# Editing an antibody against Csm2

The target is the CRISPR system Cms protein Csm2, from Epsilonproteobacteria.

Target sequence: MIVLNLKEDKELLNETAKEWAEKIKRTKKTQVRNFYDKVLELEEKIKKEDFDDVLPFIKMLNSKVAYAVNRRVASREFQEMIESCIKQIDTKEKFNTFKLFFEAVIGFYKGE

Starting antibody Fv, numbered sequentially along each chain: VH: EVKLQESGPSLVKPSQTLSLTCSVTGDSITRRSWSWIRQFPGNRLEYMGFVRNSGKTFYNPSLKSRISITRDTSKNQYYLDLNSVTTEDTAVYYCANRWLEYWGQGTTVTVSS VL: DIELTQSPATLSVTPGNSVSISCRASQSVEYKFFGALLFWYQQKSHESPRLLIKYVSELESGIPSRFSGSGSGTDFTLSINSVETEDLAVYFCQQGLKPPSTFGGGTKLEIK

Computed backbone of the complex, before any changes:
């Protein structure tokens, strides 16, 4: 279970991220990177706009990962990771924690 | 479960101000952005405007000089005021969240002498 | 404002047949490499609109799988596979990309 709160999961950016990097190893590296690029674009949008203005664009990540799974370029585990995180994101702080978590997952990621 | 319910008069005279209330349950109104939509005879829908969780508003330019959307966070309600109404403002008025996922049941407002 | 043009204005169909409803936008409703903020609503007589489809093709929770959406850029389609009598309604497309948000003129689905 992913908890986007560094006080509640002190291992979020370490052991938790490492475990999820292993769980998503069947998702192609380019797909993991493509989704992270979307997170970076959303980070820029959040800096310029109120959080609620950006929320539907954050939720579009759920649509994109479902599509990627249907096309068999992303694994069900990757969809689980994304959806679990997105449902928790109701503030800029939670989004920032999600970005850090995703970045840590990429750092441990060894898939193709 | 988020629920919205409109209330207010069903008949308003021309030149008066149309004032409606939306009561929200299942969430605090300070956590989301909230909107007003109206539907004219003949089914045409118009997005009137919204108020953000910050209190900052957006109004459809077609209504900008006449529309005001406000909140009372202690009552968990938000409001529509539409000034200087004419018979062309006769419509069903809906409250909804900004992204139109949750809608009230609608309230019919007729503008007539 | 982004104008949405729906066609046809009225459809008459025998239950069990399939229909498609077109929505054309006056300009792109795509947000960068994310996709389009294009939504579909169903409105039955004396009811408020009900969200059917998000982000072109994602079914809202509780919506039957006979409904589907497709399209990109400026051209979008709502499809109803094997129409049922309960599908009698007016259908609207809506764009959420550029304020003010706008709706199509509606398509009334009638059952023969």
């Amino acid at each position: 279970m992913i908890v986007l709160n560094l006080k509640e999961d002190k291992e979020l950016l370490n052991e938790t991220a490492k475990e999820w990097a292993e769980k998503i190893k069947r998702t192609k590296k380019t797909q993991v990177r493509n989704f992270y690029d979307k997170v970076l674009e959303l980070e820029e949008k959040i800096k310029k706009e109120d959080f609620d203005d950006v929320l539907p664009f954050i939720k579009m990540l759920n649509s994109k990962v479902a599509y990627a799974v249907n096309r068999r370029v992303a694994s069900r585990e990757f969809q689980e990771m994304i959806e679990s995180c997105i449902k928790q994101i109701d503030t800029k702080e939670k989004f920032n924690t999600f970005k850090l978590f995703f970045e840590a997952v990429i750092g441990f990621y060894k898939g193709e | 479960e988020v629920k919205l319910q409109e209330s207010g008069p069903s008949l308003v005279k021309p030149s008066q101000t149309l004032s409606l209330t939306c009561s929200v349950t299942g969430d605090s109104i300070t956590r989301r952005s909230w909107s007003w939509i109206r539907q004219f005879p003949g089914n045409r829908l118009e997005y009137m405007g919204f108020v953000r969780n910050s209190g900052k508003t957006f109004y459809n330019p077609s209504l900008k000089s006449r529309i005001s959307i406000t909140r009372d966070t202690s009552k968990n309600q938000y409001y529509l005021d539409l000034n200087s109404v004419t018979t062309e403002d006769t419509a069903v008025y809906y409250c909804a969240n900004r992204w139109l996922e949750y809608w009230g049941q609608g309230t019919t407002v007729t503008v007539s002498s | 404002d982004i104008e949405l043009t729906q066609s046809p204005a009225t459809l008459s169909v025998t239950p069990g047949n399939s229909v498609s409803i077109s929505c054309r936008a006056s300009q792109s409703v795509e947000y960068k490499f994310f996709g389009a903020l294009l939504f579909w609503y169903q409105q039955k007589s004396h009811e408020s609109p009900r969200l059917l489809i998000k982000y072109v093709s994602e079914l809202e929770s509780g919506i039957p799988s006979r409904f589907s959406g497709s399209g990109s850029g400026t051209d979008f389609t709502l499809s109803i596979n094997s129409v049922e009598t309960e599908d009698l309604a007016v259908y609207f497309c809506q764009q959420g990309l550029k304020p003010p948000s706008t709706f199509g003129g509606g398509t009334k689905l009638e059952i023969k």

Every structure and effect described here comes from computer prediction, with nothing measured in the lab.

## Target Phe57 and the acidic patch

The first candidate, light-chain Leu97Phe, is expected to hurt badly. In the starting design, our baseline, this CDR-L3 leucine rests against target Phe57. With phenylalanine there, the antibody can no longer be placed reliably on the target. A second aromatic ring might seem a natural partner for Phe57, but it may be too bulky or rigid for the space.

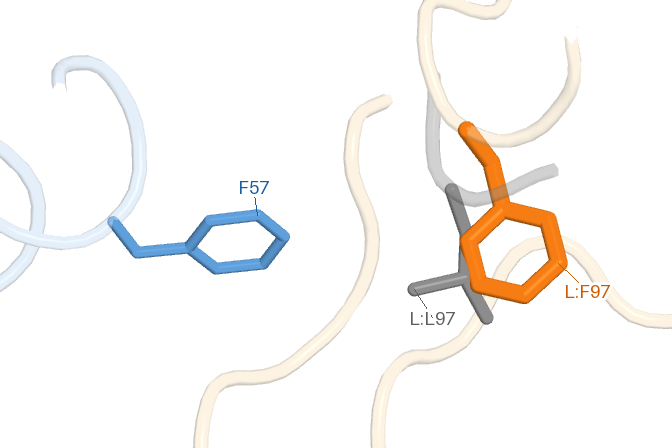
Light-chain Leu97Phe beside target Phe57, with the old side chain in gray, the new one in orange and the target in blue. In every panel, a dashed line is a polar contact in that particular model; the text goes by what most predictions agree on, which may be fewer bonds.

Pairing heavy-chain Arg52Glu with light-chain Glu58Tyr is also expected to hurt a great deal. Arg52, in CDR-H2, forms salt bridges with target Asp50 and Asp53, while Glu58, in CDR-L2, hydrogen bonds to target Ser63. The new complex is too uncertain to read. Putting a negative charge beside the aspartates is a plausible cause, though the tyrosine could contribute.

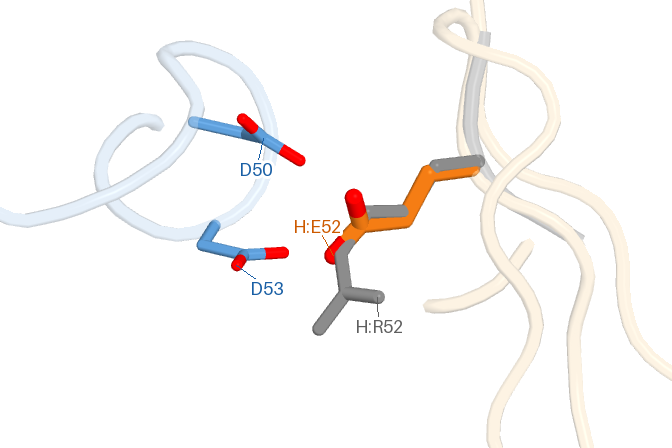
Heavy-chain Arg52Glu near target Asp50 and Asp53, with the variant laid onto the earlier design's pose.

## CDR-L1 and the target's helices

Light-chain Lys32Tyr and Phe34Asn together are expected to hurt. Lys32 gives up its salt bridge to target Glu41, and the tyrosine leans on target Lys45 instead. Phe34 lies against target Lys38, Glu41, Leu42 and Met60, whereas the small, polar asparagine only grazes target Lys64. Heavy-chain Trp99 also loses its hold on target Asp52 and Asp53. Losing either the charge pair or the hydrophobic cover could explain the result.

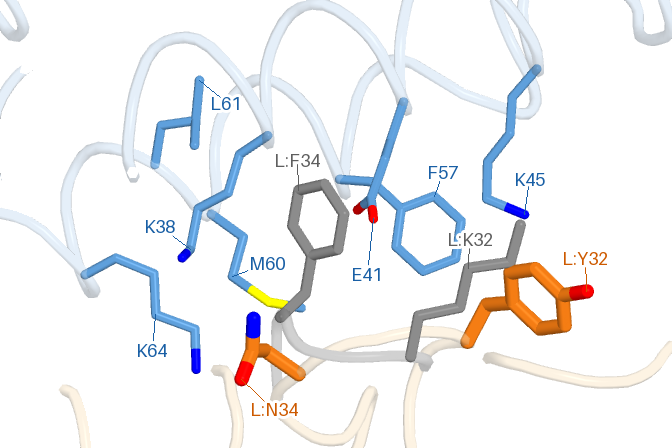
Light-chain Lys32Tyr and Phe34Asn, with target residues including Lys38, Glu41, Lys45, Met60 and Lys64.

Light-chain Phe34Ile, on its own, is expected to help. Isoleucine keeps the contacts with target Lys38, Glu41, Leu42 and Met60, although the backbone hydrogen bond to target Lys64 goes. Next door, the backbone of light-chain Phe33 gains a hydrogen bond to target Lys38, and light-chain Glu58 settles against target Ser63. A more compact hydrophobic side chain may let the loop sit better. This candidate becomes the baseline.

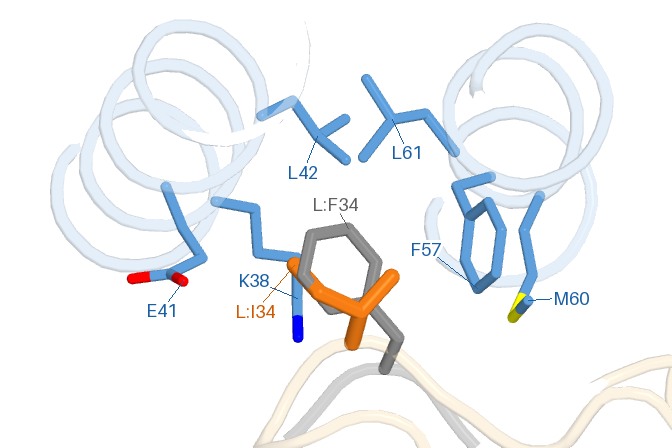
Light-chain Phe34Ile among target Lys38, Glu41, Leu42, Phe57, Met60 and Leu61.

Combining light-chain Tyr31Ala with Leu37Phe is expected to hurt severely. Tyr31 covers target Lys45 and Phe57, and Leu37 meets target Phe57 and Met60. No dependable arrangement emerges for the edited pair. Alanine removes a ring on one side of Phe57 while phenylalanine adds bulk on another, so a gap, crowding or both could be responsible.

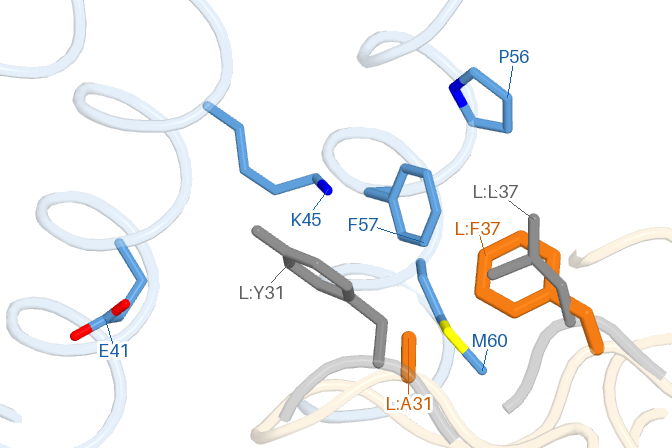
Light-chain Tyr31Ala and Leu37Phe, with target Glu41, Lys45, Pro56, Phe57 and Met60.

Light-chain Phe33Asp is expected to make little difference. The phenylalanine lies along target Asp37, Lys38 and Glu41. Aspartate keeps the backbone hydrogen bond to Lys38 and adds a salt bridge to it, but also brings a negative charge near Glu41. Light-chain Lys32 and Ile34 both lose Glu41, while Ile34 reaches target Phe57. Gains and losses appear to cancel, and the baseline keeps Phe33.

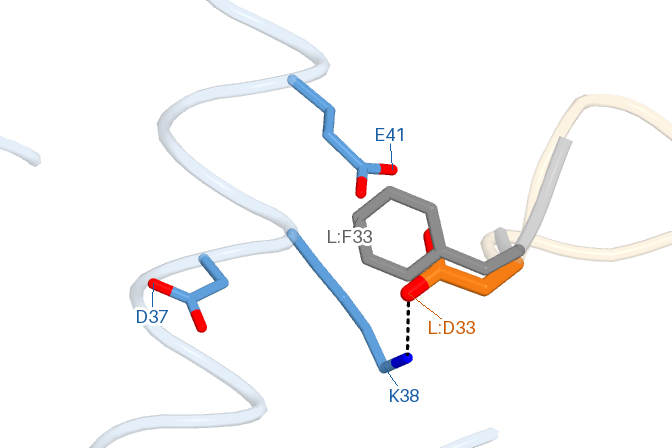
Light-chain Phe33Asp beside target Asp37, Lys38 and Glu41.

A candidate with light-chain Ile34Val and Glu58Arg is expected to hurt considerably. Valine shortens the side chain that covers target Leu42 and Met60, and arginine reverses the charge next to target Ser63. The prediction settles on no trustworthy complex, so even the modest trim to valine cannot be judged separately.

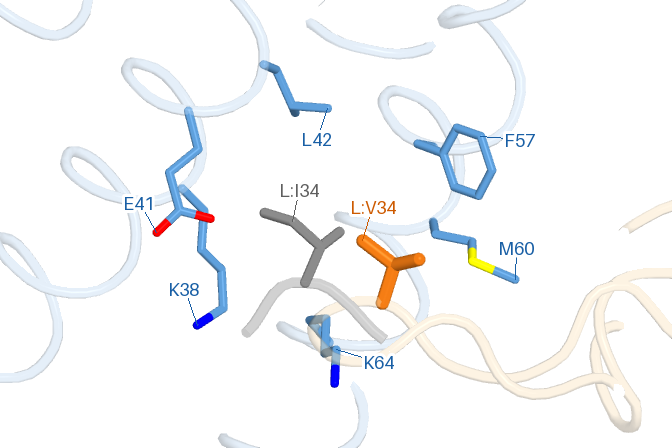
Light-chain Ile34Val, with target Lys38, Glu41, Leu42, Phe57, Met60 and Lys64.

Light-chain Ile34Phe with Glu58Met is expected to hurt as well. The restored phenylalanine touches the same target residues as isoleucine, but the backbone of light-chain Phe33 loses its hydrogen bond to target Lys38. Methionine only brushes target Ser63, where glutamate sat against it. The result fits the earlier preference for isoleucine and leaves methionine's own effect unclear.

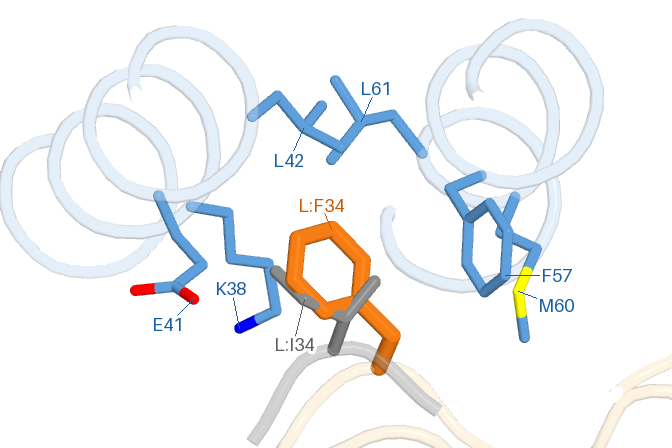
Light-chain Ile34Phe among target Lys38, Glu41, Leu42, Phe57, Met60 and Leu61.

Together, light-chain Tyr31Thr and Lys32Arg are expected to hurt sharply, leaving the antibody's placement in doubt. Arginine keeps the positive charge that Lys32 offers target Glu41, though in a larger group. Threonine keeps a hydroxyl but lacks the ring that spans target Lys45 and Phe57. Both candidates lacking Tyr31 fare poorly, which suggests the ring matters, but each carries a second edit.

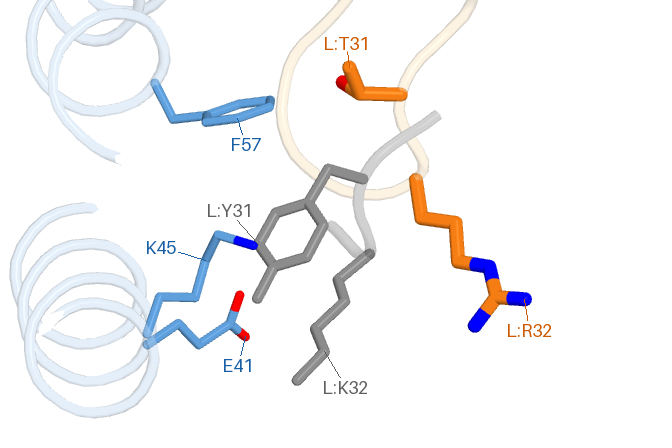
Light-chain Tyr31Thr and Lys32Arg near target Glu41, Lys45 and Phe57.

The single edit light-chain Ala36Leu is expected to hurt greatly. Alanine makes only glancing contact with target Met60, and leucine yields no reliable complex. So light a contact does not explain the loss. Perhaps CDR-L1 needs a small residue here to hold its shape.

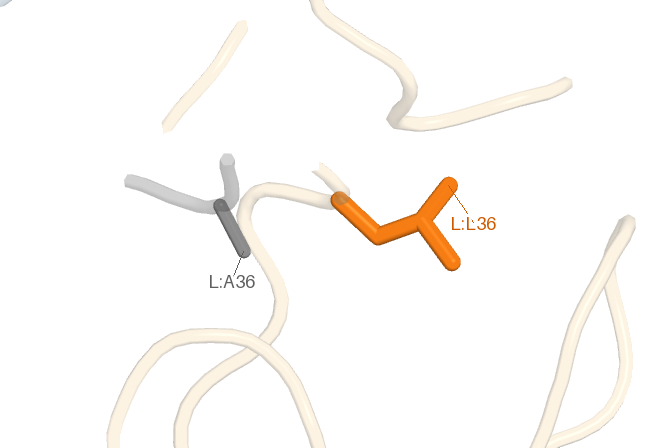
Light-chain Ala36Leu, with no target residue close enough to be drawn.

Light-chain Ala36Val plus Ser57Leu is likewise expected to hurt badly. Ser57, in CDR-L2, has no consistent contact with the target, and the edited antibody finds no convincing position. Valine is smaller than leucine but still bulkier than Ala36, so the outcome fits a tight space at 36, though an effect from Leu57 cannot be excluded.

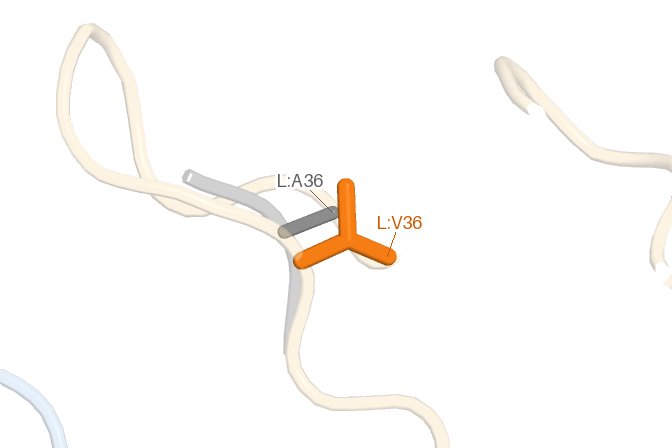
Light-chain Ala36Val, with no target residue near enough to appear.

## CDR-H2 and the target's aspartates

Heavy-chain Asn53Pro with light-chain Pro99Lys is expected to help. Neither original residue touches the target consistently. The new proline rests against target Asp52, while the lysine, in CDR-L3, still has no steady partner. Heavy-chain Arg98 gains a salt bridge to Asp52, and heavy-chain Trp99 loses its hydrogen bond to that residue's backbone. Proline may stiffen CDR-H2 usefully, and lysine may suit the acidic surroundings, but their shares cannot be separated. Both enter the baseline.

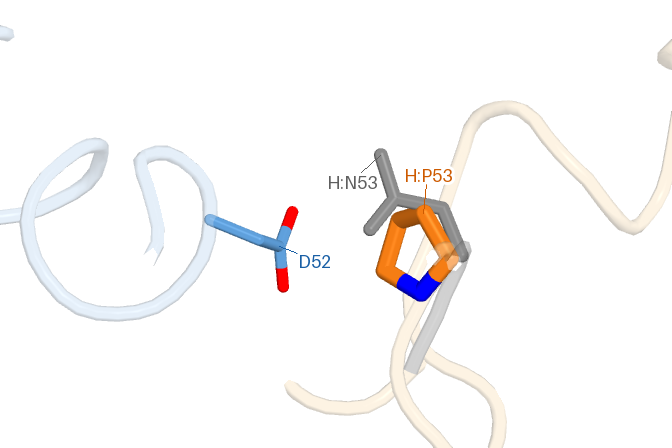
Heavy-chain Asn53Pro beside target Asp52.

Adding heavy-chain Arg52Tyr and light-chain Ser57Ile is expected to help further. In the baseline, Arg52 touches target Asp50 and forms a salt bridge with target Asp53. Tyrosine lies against both and hydrogen bonds to Asp53, which now gains a salt bridge from light-chain Lys99. Ile57 reaches target Tyr67, a hydrophobic contact that serine did not make.

Elsewhere, light-chain Ile34 trades target Met60 for Phe57, and target Ser63 loses its hydrogen bond with light-chain Glu58 and its contact with light-chain Tyr55. Either edit could drive the improvement, but position 52 apparently need not be positive, perhaps because Lys99 supplies the charge. Both edits are carried forward.

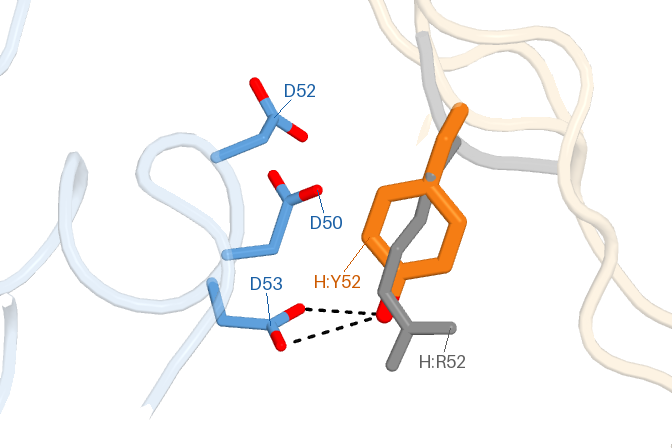
Heavy-chain Arg52Tyr with target Asp50, Asp52 and Asp53.

## The light chain around target Pro56 and Met60

Light-chain Tyr55His is expected to hurt substantially. This CDR-L2 tyrosine lies against target Pro56 and Met60 and hydrogen bonds to the backbone of Pro56. Histidine keeps Met60 and touches target Lys59, but loses both interactions with Pro56. Although also aromatic and able to hydrogen bond, it probably lacks the reach of tyrosine's hydroxyl.

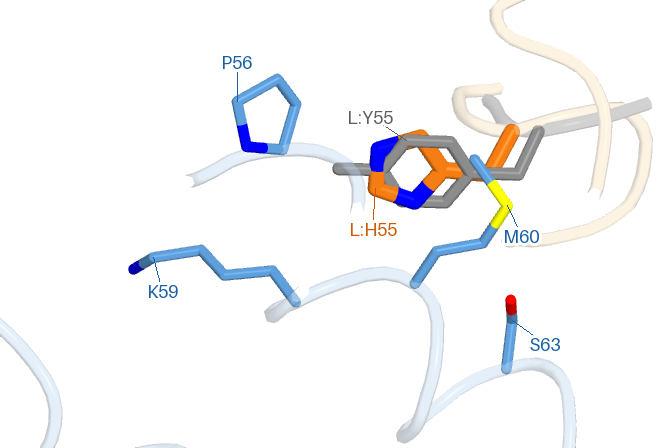
Light-chain Tyr55His, with target Pro56, Lys59, Met60 and Ser63.

With light-chain Tyr55Gln and Glu58Arg, the candidate is expected to hurt heavily, and its binding geometry is uncertain. Glutamine offers hydrogen bonding but no ring to lay over target Pro56 and Met60. Arginine replaces the glutamate beside target Ser63, on a helix that carries lysines and might repel it. The histidine result suggests that losing Tyr55 could be enough.

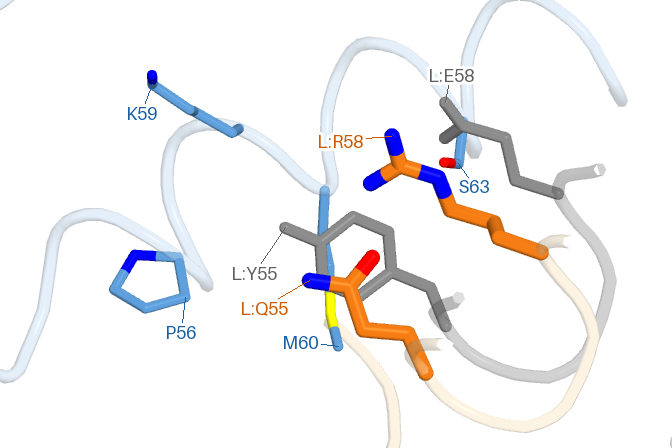
Light-chain Tyr55Gln and Glu58Arg near target Pro56, Lys59, Met60 and Ser63.

Light-chain Leu37Asn alongside Ile57Pro is expected to hurt by a wide margin. Leu37 nestles against target Pro56, Phe57 and Met60, and Ile57 meets target Tyr67. The new contacts cannot be read with confidence. Asparagine would put a polar amide on a hydrophobic patch, and proline could distort CDR-L2, so either may be costly.

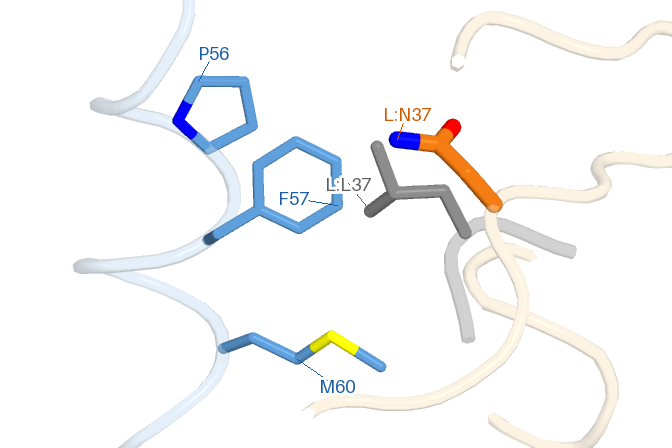
Light-chain Leu37Asn beside target Pro56, Phe57 and Met60.

## The resulting antibody

The best design carries heavy-chain Arg52Tyr and Asn53Pro with light-chain Phe34Ile, Ser57Ile and Pro99Lys. Its modelled interface is confident, and it is predicted to bind far better than the starting antibody.

Final sequence: VH: EVKLQESGPSLVKPSQTLSLTCSVTGDSITRRSWSWIRQFPGNRLEYMGFVYPSGKTFYNPSLKSRISITRDTSKNQYYLDLNSVTTEDTAVYYCANRWLEYWGQGTTVTVSS VL: DIELTQSPATLSVTPGNSVSISCRASQSVEYKFIGALLFWYQQKSHESPRLLIKYVIELESGIPSRFSGSGSGTDFTLSINSVETEDLAVYFCQQGLKKPSTFGGGTKLEIK

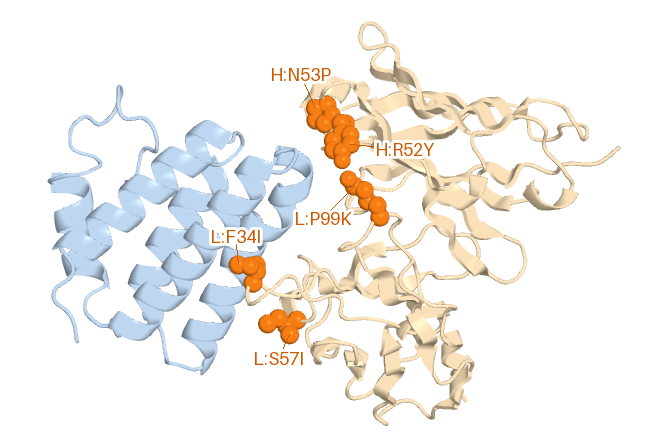
The whole final complex, with the target in pale blue, the antibody in pale orange and the side chains that differ from the start as orange spheres.

## What Csm2 wants from a binder

The predictions favor closely fitted hydrophobic side chains over target Leu42, Pro56, Phe57 and Met60. On the light chain, that means isoleucine over phenylalanine at 34, leucine at 97, and tyrosine at 55, with its hydrogen bond to the target backbone. Light-chain Tyr31 and Leu37 also look worth keeping, and Ile57 extends the interface to target Tyr67, though these were only changed in pairs.

Around that patch, the predictions favor complementary charges and hydrogen bonds. Light-chain Lys32 pairs with target Glu41. Target Asp50, Asp52 and Asp53 are met by heavy-chain Ser33, Tyr52, Pro53 and Arg98 and by light-chain Lys99, a mix of hydroxyls, rings and positive charges. Light-chain position 33 is more forgiving, accepting phenylalanine or aspartate.

The clearest things to avoid are extra bulk at light-chain 36 or 97 and replacing light-chain Tyr55. Paired edits also caution against glutamate at heavy-chain 52, asparagine at light-chain 34 or 37, and arginine at light-chain 58. At the hydrophobic patch, the predictions favor a side chain that fits over one that is simply larger.